User: How does a small helical binder grip a bacterial toxin whose site mixes lysines and arginines with tyrosines, histidines and a few aliphatic side chains?

The toxin target is: MKFRYDEAKNANLLTTRGIGFEEIILEIKNGNLIDILEHHNQAKYPNQKIMQIRCLGKIYCVPYVKEMDGSLFLKTLYPSRKATKKYL

The starting binder is: GDFLEKVRKKLKEFFDMLDDIADEFFDPPSDKQHKKLRKKLRKLKEKMQALKKAVAKVNRSDDSDETNELIKMVQALLDQITDFYDLFDDPDR

The predicted pose of the binder on its target:
Amino acid sequence: MKFRYDEAKNANLLTTRGIGFEEIILEIKNGNLIDILEHHNQAKYPNQKIMQIRCLGKIYCVPYVKEMDGSLFLKTLYPSRKATKKYL
Amino acid sequence: GDFLEKVRKKLKEFFDMLDDIADEFFDPPSDKQHKKLRKKLRKLKEKMQALKKAVAKVNRSDDSDETNELIKMVQALLDQITDFYDLFDDPDR
Repeated sequence: MKFRYDEAKNANLLTTRGIGFEEIILEIKNGNLIDILEHHNQAKYPNQKIMQIRCLGKIYCVPYVKEMDGSLFLKTLYPSRKATKKYL
Repeated sequence: GDFLEKVRKKLKEFFDMLDDIADEFFDPPSDKQHKKLRKKLRKLKEKMQALKKAVAKVNRSDDSDETNELIKMVQALLDQITDFYDLFDDPDR
């Protein structure tokens, strides 16, 4: 499974959240993908989904787009208090 | 506390607000409430832009590593706010 992301966005996430896409990718490979949610607007965004990843005692939501070559383009991430309460 | 401590406290508050808004967007209850969440996000952006200007003023007279890092954090958070605009109701994604 191939992952892609914007390098400048990754740097911004490291600065603001203390975590970036590389840590998320490592947790996915280690089996910490907890759930996948559909985008709330399936008519407009049928290829966009949200991964929920257990990382550092929290659940992170990671919106992504599946690209034509099968790679997953990671758009952003944020910690979800709602998902953390639900799963942890 | 001094100005920089106030900025750090505001940044923490704004991160908490952004994460709460994001959680509500994933399970939006109605069009009216969805519009209200978008308005909250717009207001958060305005507050962040005002904070950026305030830090930039101090940085022009105090070109310290600390003020430069705070400006970078404010700019990066503004980028994340834009991500949520694109994610939830932007027709272009």

Reply: It has to cover the nonpolar patches while giving polar partners to any charges it takes out of water. All structures and outcomes here are computed, not measured. Each design is compared with the parent, the best so far. Edited residues belong to the binder, and the residues they touch belong to the target.

User: What do D16V, F84K and F88L do? D16 binds R81 through a salt bridge and a backbone hydrogen bond, F84 rests on Y78, and F88 grazes H40.

Reply: The design ranks far lower, and no reliable binding mode emerges. Putting a charge where F84 covered Y78 may be costly, but the edits can't be separated.

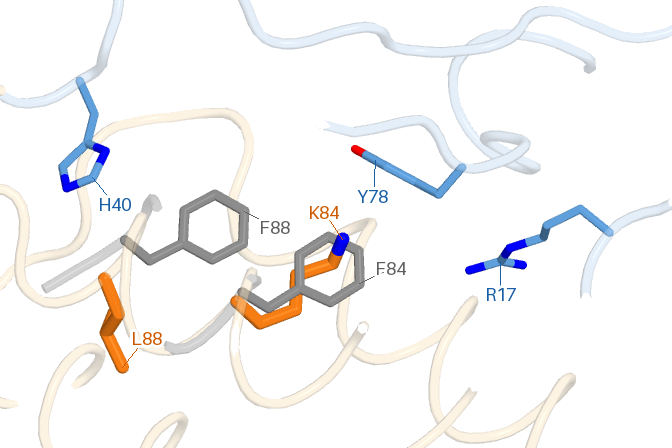
F88L and F84K overlaid on the parent's pose near target R17, H40 and Y78, with old side chains gray, new ones orange and target residues blue. Here and below, any dashes link polar atoms that lie close in one sampled model; only those that persist from model to model count as bonds in the text.

User: What about D20P and D90E? D20 forms a salt bridge with R81, and D90 brushes Y45.

Reply: Predicted affinity is much lower. P20 loses R81, E90 only skims H40, N41, K44 and Y45, and binder Q80 lets go of target L13 and T16. Proline probably distorts helix 1 as well as removing a charge pair.

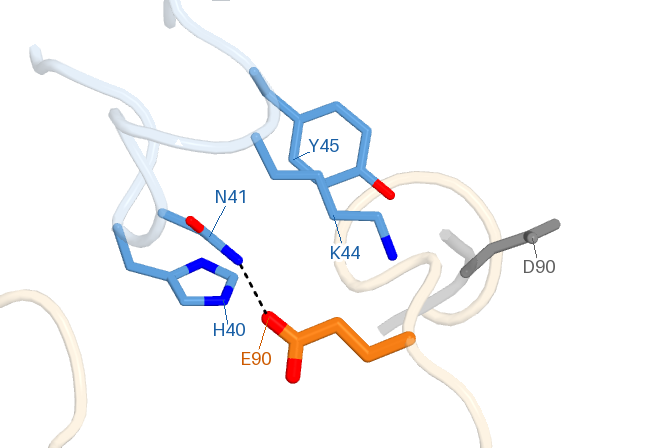
D90E beside target H40, N41, K44 and Y45.

User: Next come F26I, Q80V and F88N. F26 lies against I50 and Y78, Q80 touches L13 and hydrogen-bonds to T16 and R17, and F88 grazes H40.

Reply: This ranks far below the parent. I26 keeps both partners and N88 hydrogen-bonds to H40, but V80 hardly reaches R17 and the binder shifts. Valine cannot replace glutamine's hydrogen bonds, a plausible part of the loss.

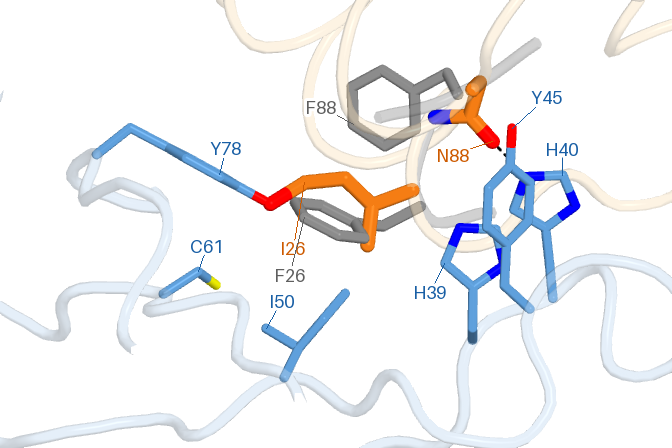
F26I and F88N among target H39, H40, I50 and Y78.

User: And F15M, F26A and L77F? F15 covers T16 and R17, F26 meets I50 and Y78, and L77 has no stable partner.

Reply: The ranking is about the same. M15 keeps R17, A26 only brushes L37 and Y78, and F77 reaches T16. Binder D89 also engages target N41 and K44. These gains may offset the missing ring, so it isn't essential in every setting.

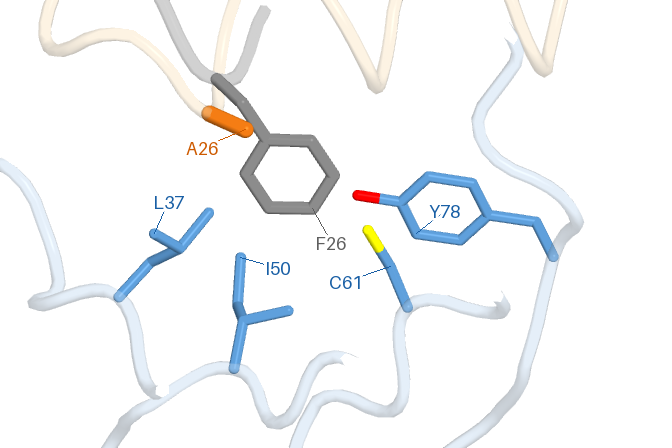
F26A near target L37, I50, C61 and Y78.

User: Take F15W, D23K and D89Q. F15 sits on T16 and R17, while D89 has no lasting contact. D23 hydrogen-bonds to S80 and the backbone of R81 and K82.

Reply: Predicted affinity falls sharply, and the complex cannot be placed with confidence. Lysine cannot accept hydrogen bonds as aspartate does, and it brings positive charge to a basic stretch. The bulky tryptophan could also contribute.

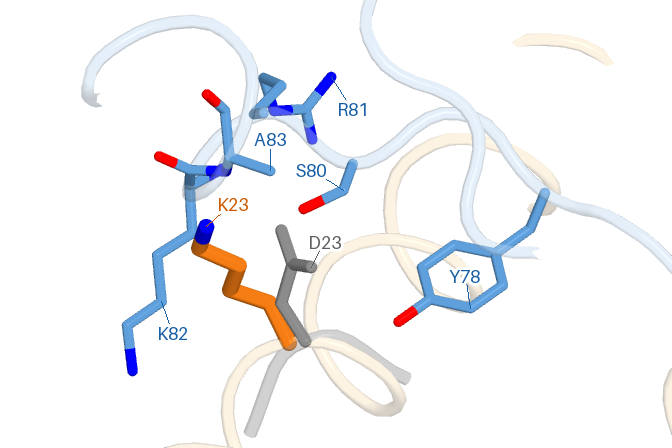
D23K overlaid on the parent's pose beside target Y78, S80, R81 and K82.

User: Suppose D23K, at that same S80 to K82 stretch, comes with just L77Q, where the leucine has no regular contact?

Reply: It too ranks far lower, without a dependable pose. D23K is common to both designs, which makes it the likelier cause, though it never appears alone.

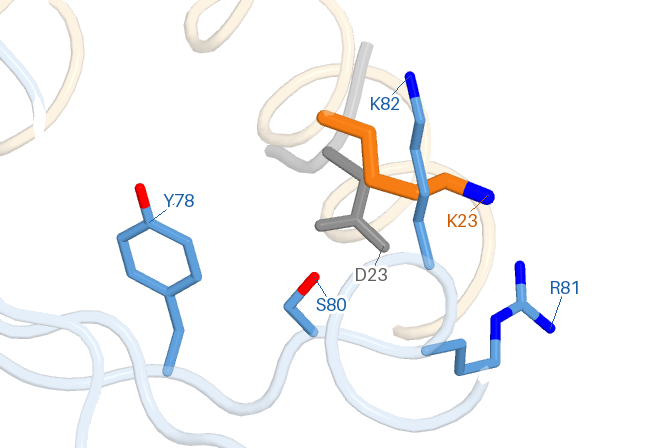
D23K near target Y78, S80, R81 and K82.

User: How do L77K, L87Y and F88W fare? L77 has no firm partner, F88 grazes H40, and L87 touches P63 and makes a backbone hydrogen bond with H39.

Reply: The result is a much lower rank and an uncertain docking. Larger rings may crowd the end of helix 3, or the lysine may suit this basic surface poorly.

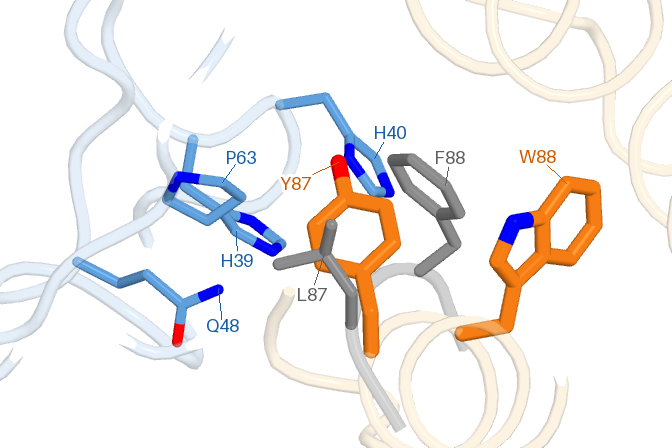
L87Y and F88W overlaid on the parent's pose near target H39, H40, Q48 and P63.

User: What happens with F15I and F25Y? F15 leans on T16 and R17, and F25 makes no consistent contact.

Reply: Predicted affinity is higher, and both edits enter the parent. I15 retains T16, while Y25 lies against H40 and hydrogen-bonds to it. The added hydroxyl may help by engaging that histidine, though credit is shared. Binder D16 loses its backbone bond to target R81, which thus looks dispensable.

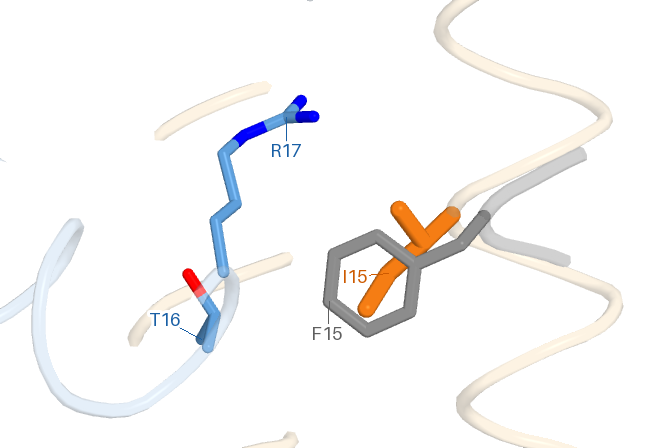
F15I beside target T16 and R17.

User: Now consider A22M, D63P and Q80E. A22 touches Y78, D63 has no steady partner, and Q80 meets L13, T16 and R17.

Reply: This design ranks higher and becomes the parent, with all three edits. E80 keeps the T16 hydrogen bond and forms a salt bridge with R17, M22 lies on Y78, and P63 stays off the target. Charge pairing and fuller coverage of the tyrosine are plausible reasons. Binder Y25 loses its hydrogen bond to target H40, so that bond seems optional.

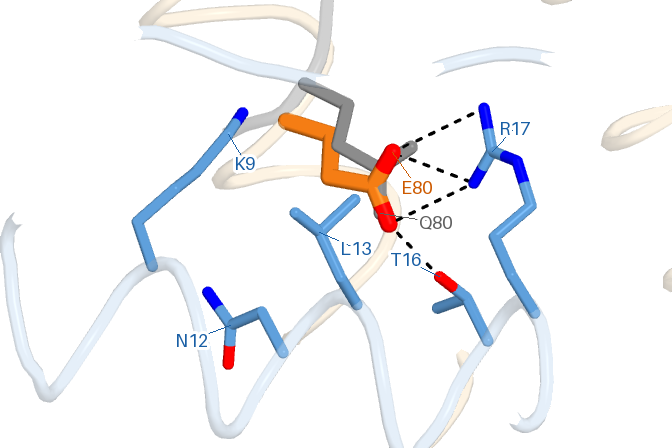
Q80E among target K9, N12, L13, T16 and R17.

User: What of D27E, F88Y and D89N? D27 forms a salt bridge with K82, and the other two now have no stable contacts.

Reply: The design ranks lower. Y88 reaches H39 and I50 and hydrogen-bonds to Y78, but E27 loses K82. The binder also shifts, taking its I15 off target T16 and R17. The new contacts may come at the expense of helix 1's fit.

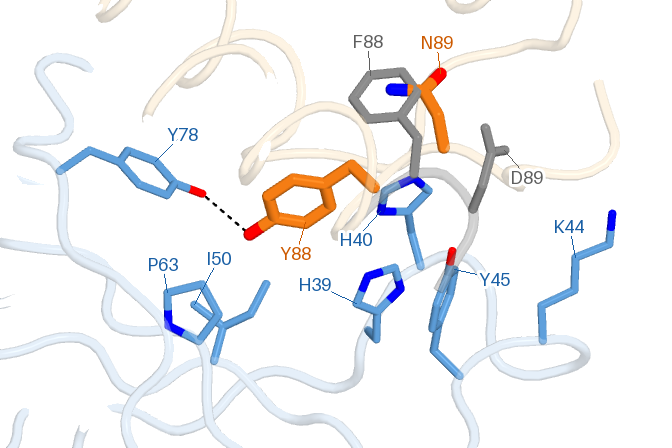
F88Y and D89N near target H39, H40, K44, I50 and Y78.

User: And D19M, D83K and F88L? D19 pairs with R17 and touches P79, D83 pairs with K9, and F88 has no fixed partner.

Reply: Predicted affinity is lower. M19 spreads over R17, Y78 and P79, while K83 and L88 hold nothing. Binder E80 picks up target K9 but drops its bond to T16. Nonpolar contact probably doesn't repay the lost polar pairing, especially with a lysine brought near K9.

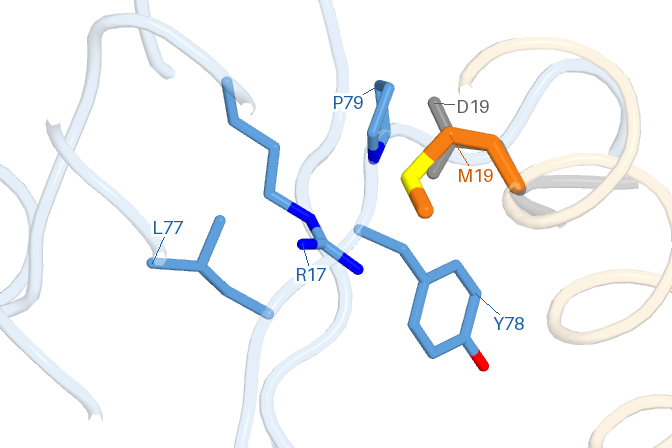
D19M against target R17, L77, Y78 and P79.

User: Then there are M22W, F26S and D83N. M22 covers Y78, F26 touches I50, P63 and Y78, and D83 pairs with K9.

Reply: The rank drops a long way. W22 stays on Y78 and N83 hydrogen-bonds to K9 and T76, but S26 loses the patch and the binder moves. Since alanine was tolerated at 26 earlier, serine's polarity, tryptophan's bulk or the lost charge may matter more than the missing ring alone.

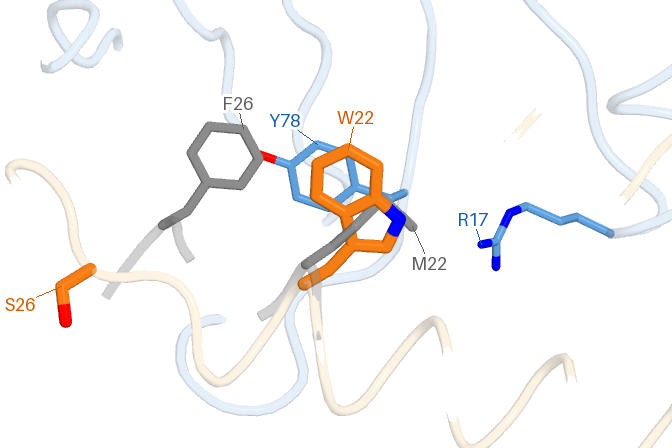
F26S and M22W near target R17 and Y78, with the old binder overlaid on the new pose.

User: How about L18A, F26M and F88A? L18 skims R17, F26 spans I50, P63 and Y78, and F88 makes no lasting contact.

Reply: These rank below the parent. M26 keeps I50 and Y78 but misses P63, and neither alanine engages the target. Binder I15, Y25 and D27 also lose contacts, so the smaller side chains may support helix 1 less well.

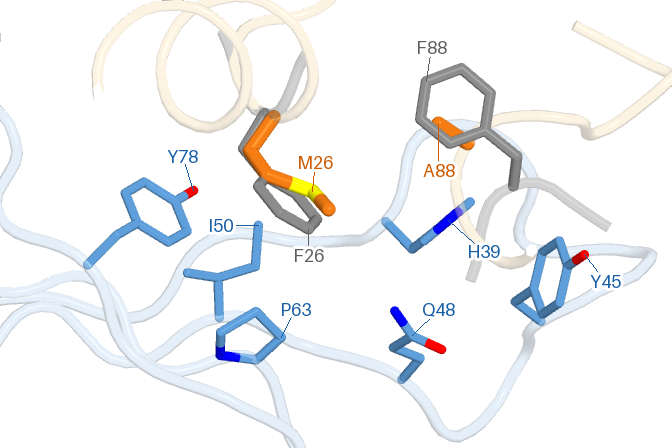
F26M and F88A near target H39, I50, P63 and Y78.

User: What follows from L18M, D23E and F88P? L18 skims R17 and F88 holds nothing. D23 touches Y78 and bonds to S80 and the R81 and K82 backbone.

Reply: Predicted affinity is essentially unchanged. E23 keeps Y78 and S80 but loses the backbone bonds, M18 still skims R17, and P88 stays unengaged. New hydrogen bonds from binder D90 and D92 to target Y45, H39 and H40 may compensate. Beside the lysine designs, this suggests that charge matters more than exact length at 23.

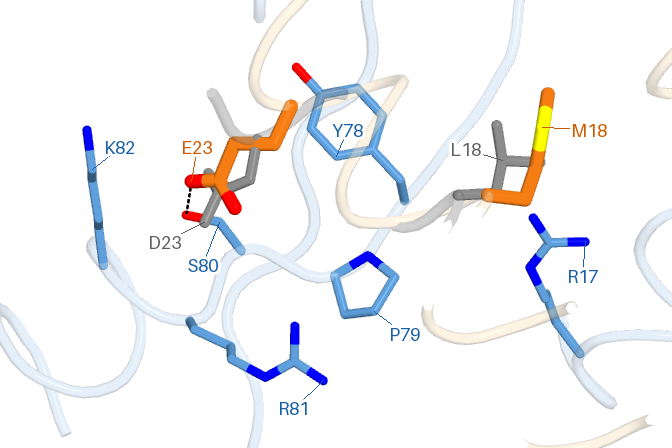
D23E and L18M near target R17, Y78, S80, R81 and K82.

User: Where do E80R, L87V and D92S land? E80 binds T16 and R17, L87 brushes Y45, and D92 brushes K44 and Y45.

Reply: They rank far lower. V87 touches P63 and makes backbone hydrogen bonds with H39 and Q48, but R80 only grazes R17 and S92 has no partner. The binder shifts, and its D19 trades target R17 for R81. Repulsion between R80 and R17 is a likely contributor.

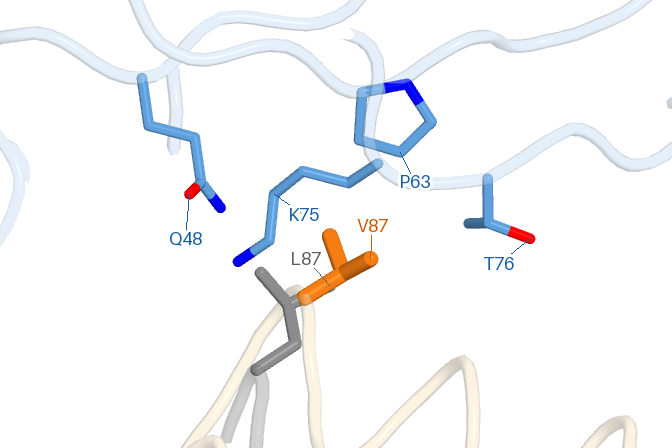
L87V near target Q48, P63, K75 and T76.

User: What about D19S, F26Y and D27S? D19 pairs with R17 and touches P79, F26 spans I50, P63 and Y78, and D27 pairs with K82.

Reply: Predicted affinity rises, and all three edits pass into the parent. Y26 keeps the patch and adds H39, while S19 and S27 hydrogen-bond to R17 and K82. The wider ring contact may help, and neutral hydroxyls appear adequate in place of these salt bridges, but no edit is isolated.

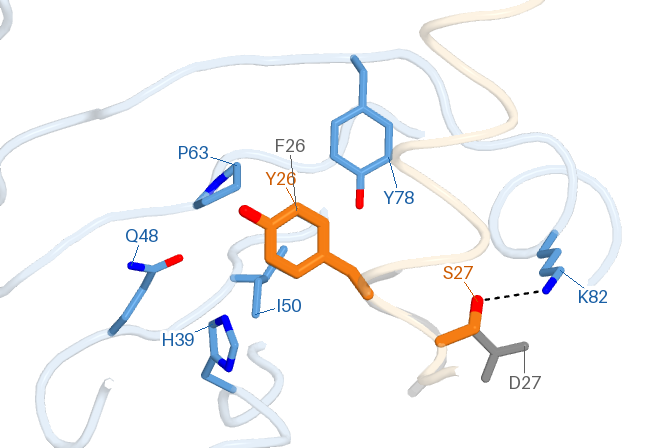
F26Y and D27S among target H39, I50, P63, Y78 and K82.

User: And E13A, D79N and T82D? D79 just reaches N12, and the others have no regular target contact.

Reply: The design ranks about level with the parent. N79 and the backbone of binder A76 hydrogen-bond to target N12, while A13 and D82 remain unengaged. Bonds at this edge may offer little over bonds to water.

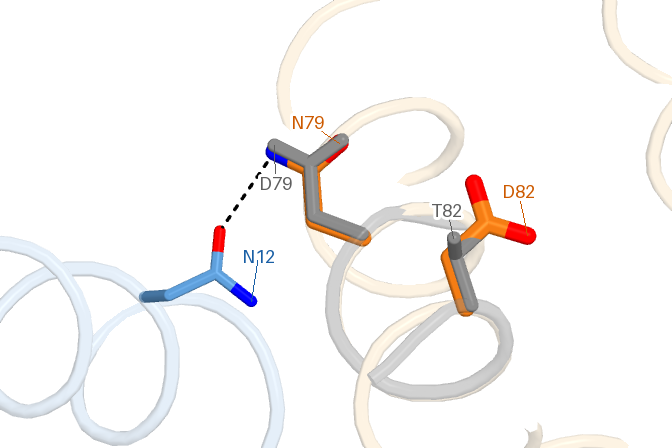
D79N and T82D near target N12.

User: What do S19D, M22Q and D79S do? S19 bonds to R17 and touches P79, M22 covers T76 and Y78, and D79 skims N12.

Reply: Predicted affinity hardly moves, so the parent stays. D19 restores the R17 salt bridge, Q22 keeps Y78 but loses T76, and S79 hydrogen-bonds to N12. Small gains and losses may cancel, and position 19 seems to accept either side chain.

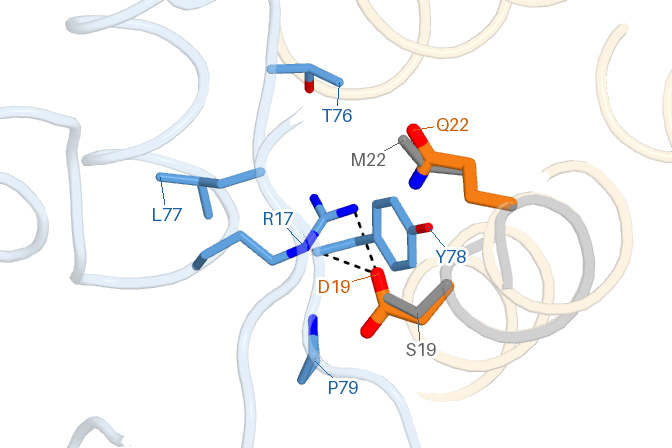
S19D and M22Q near target R17, T76, Y78 and P79.

User: Which design is best overall?

Reply: The one carrying F15I, D19S, A22M, F25Y, F26Y, D27S, D63P and Q80E. It ranks far above the start, with a confidently predicted interface.

Its sequence is: GDFLEKVRKKLKEFIDMLSDIMDEYYSPPSDKQHKKLRKKLRKLKEKMQALKKAVAKVNRSDPSDETNELIKMVQALLDEITDFYDLFDDPDR

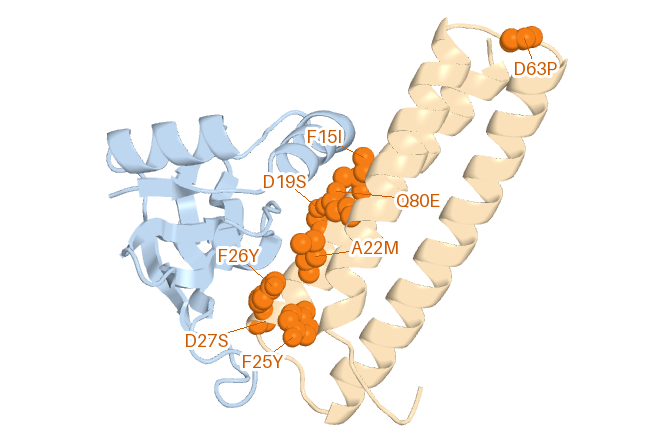
The final complex, with the target pale blue, the binder pale orange and side chains that differ from the start as orange spheres.

User: So what does this target want from a binder?

Reply: The predictions favor acidic and hydrogen-bonding groups around a nonpolar center, though every edit comes in a group. Binder 23 suits an acid at target S80 to K82, and binder 80 suits glutamate at T16 and R17. Binder D20, D83 and D89 pair with target R81, K9 and K44. Serine serves at binder 19 and 27, facing R17 and K82, and aspartate also fits.

In the center, the predictions favor binder M22 over target T76 and Y78, and binder Y26 across target H39, I50, P63 and Y78. On either side, binder Y25 meets target H39 and H40, and binder I15 meets T16 and R17.

They disfavor designs with positive charge at binder 23, 80, 83 or 84, proline at 20 in helix 1, or tryptophan at 15, 22 or 88. Extra peripheral contacts appear to be worth little, particularly when they pull helix 1 out of place.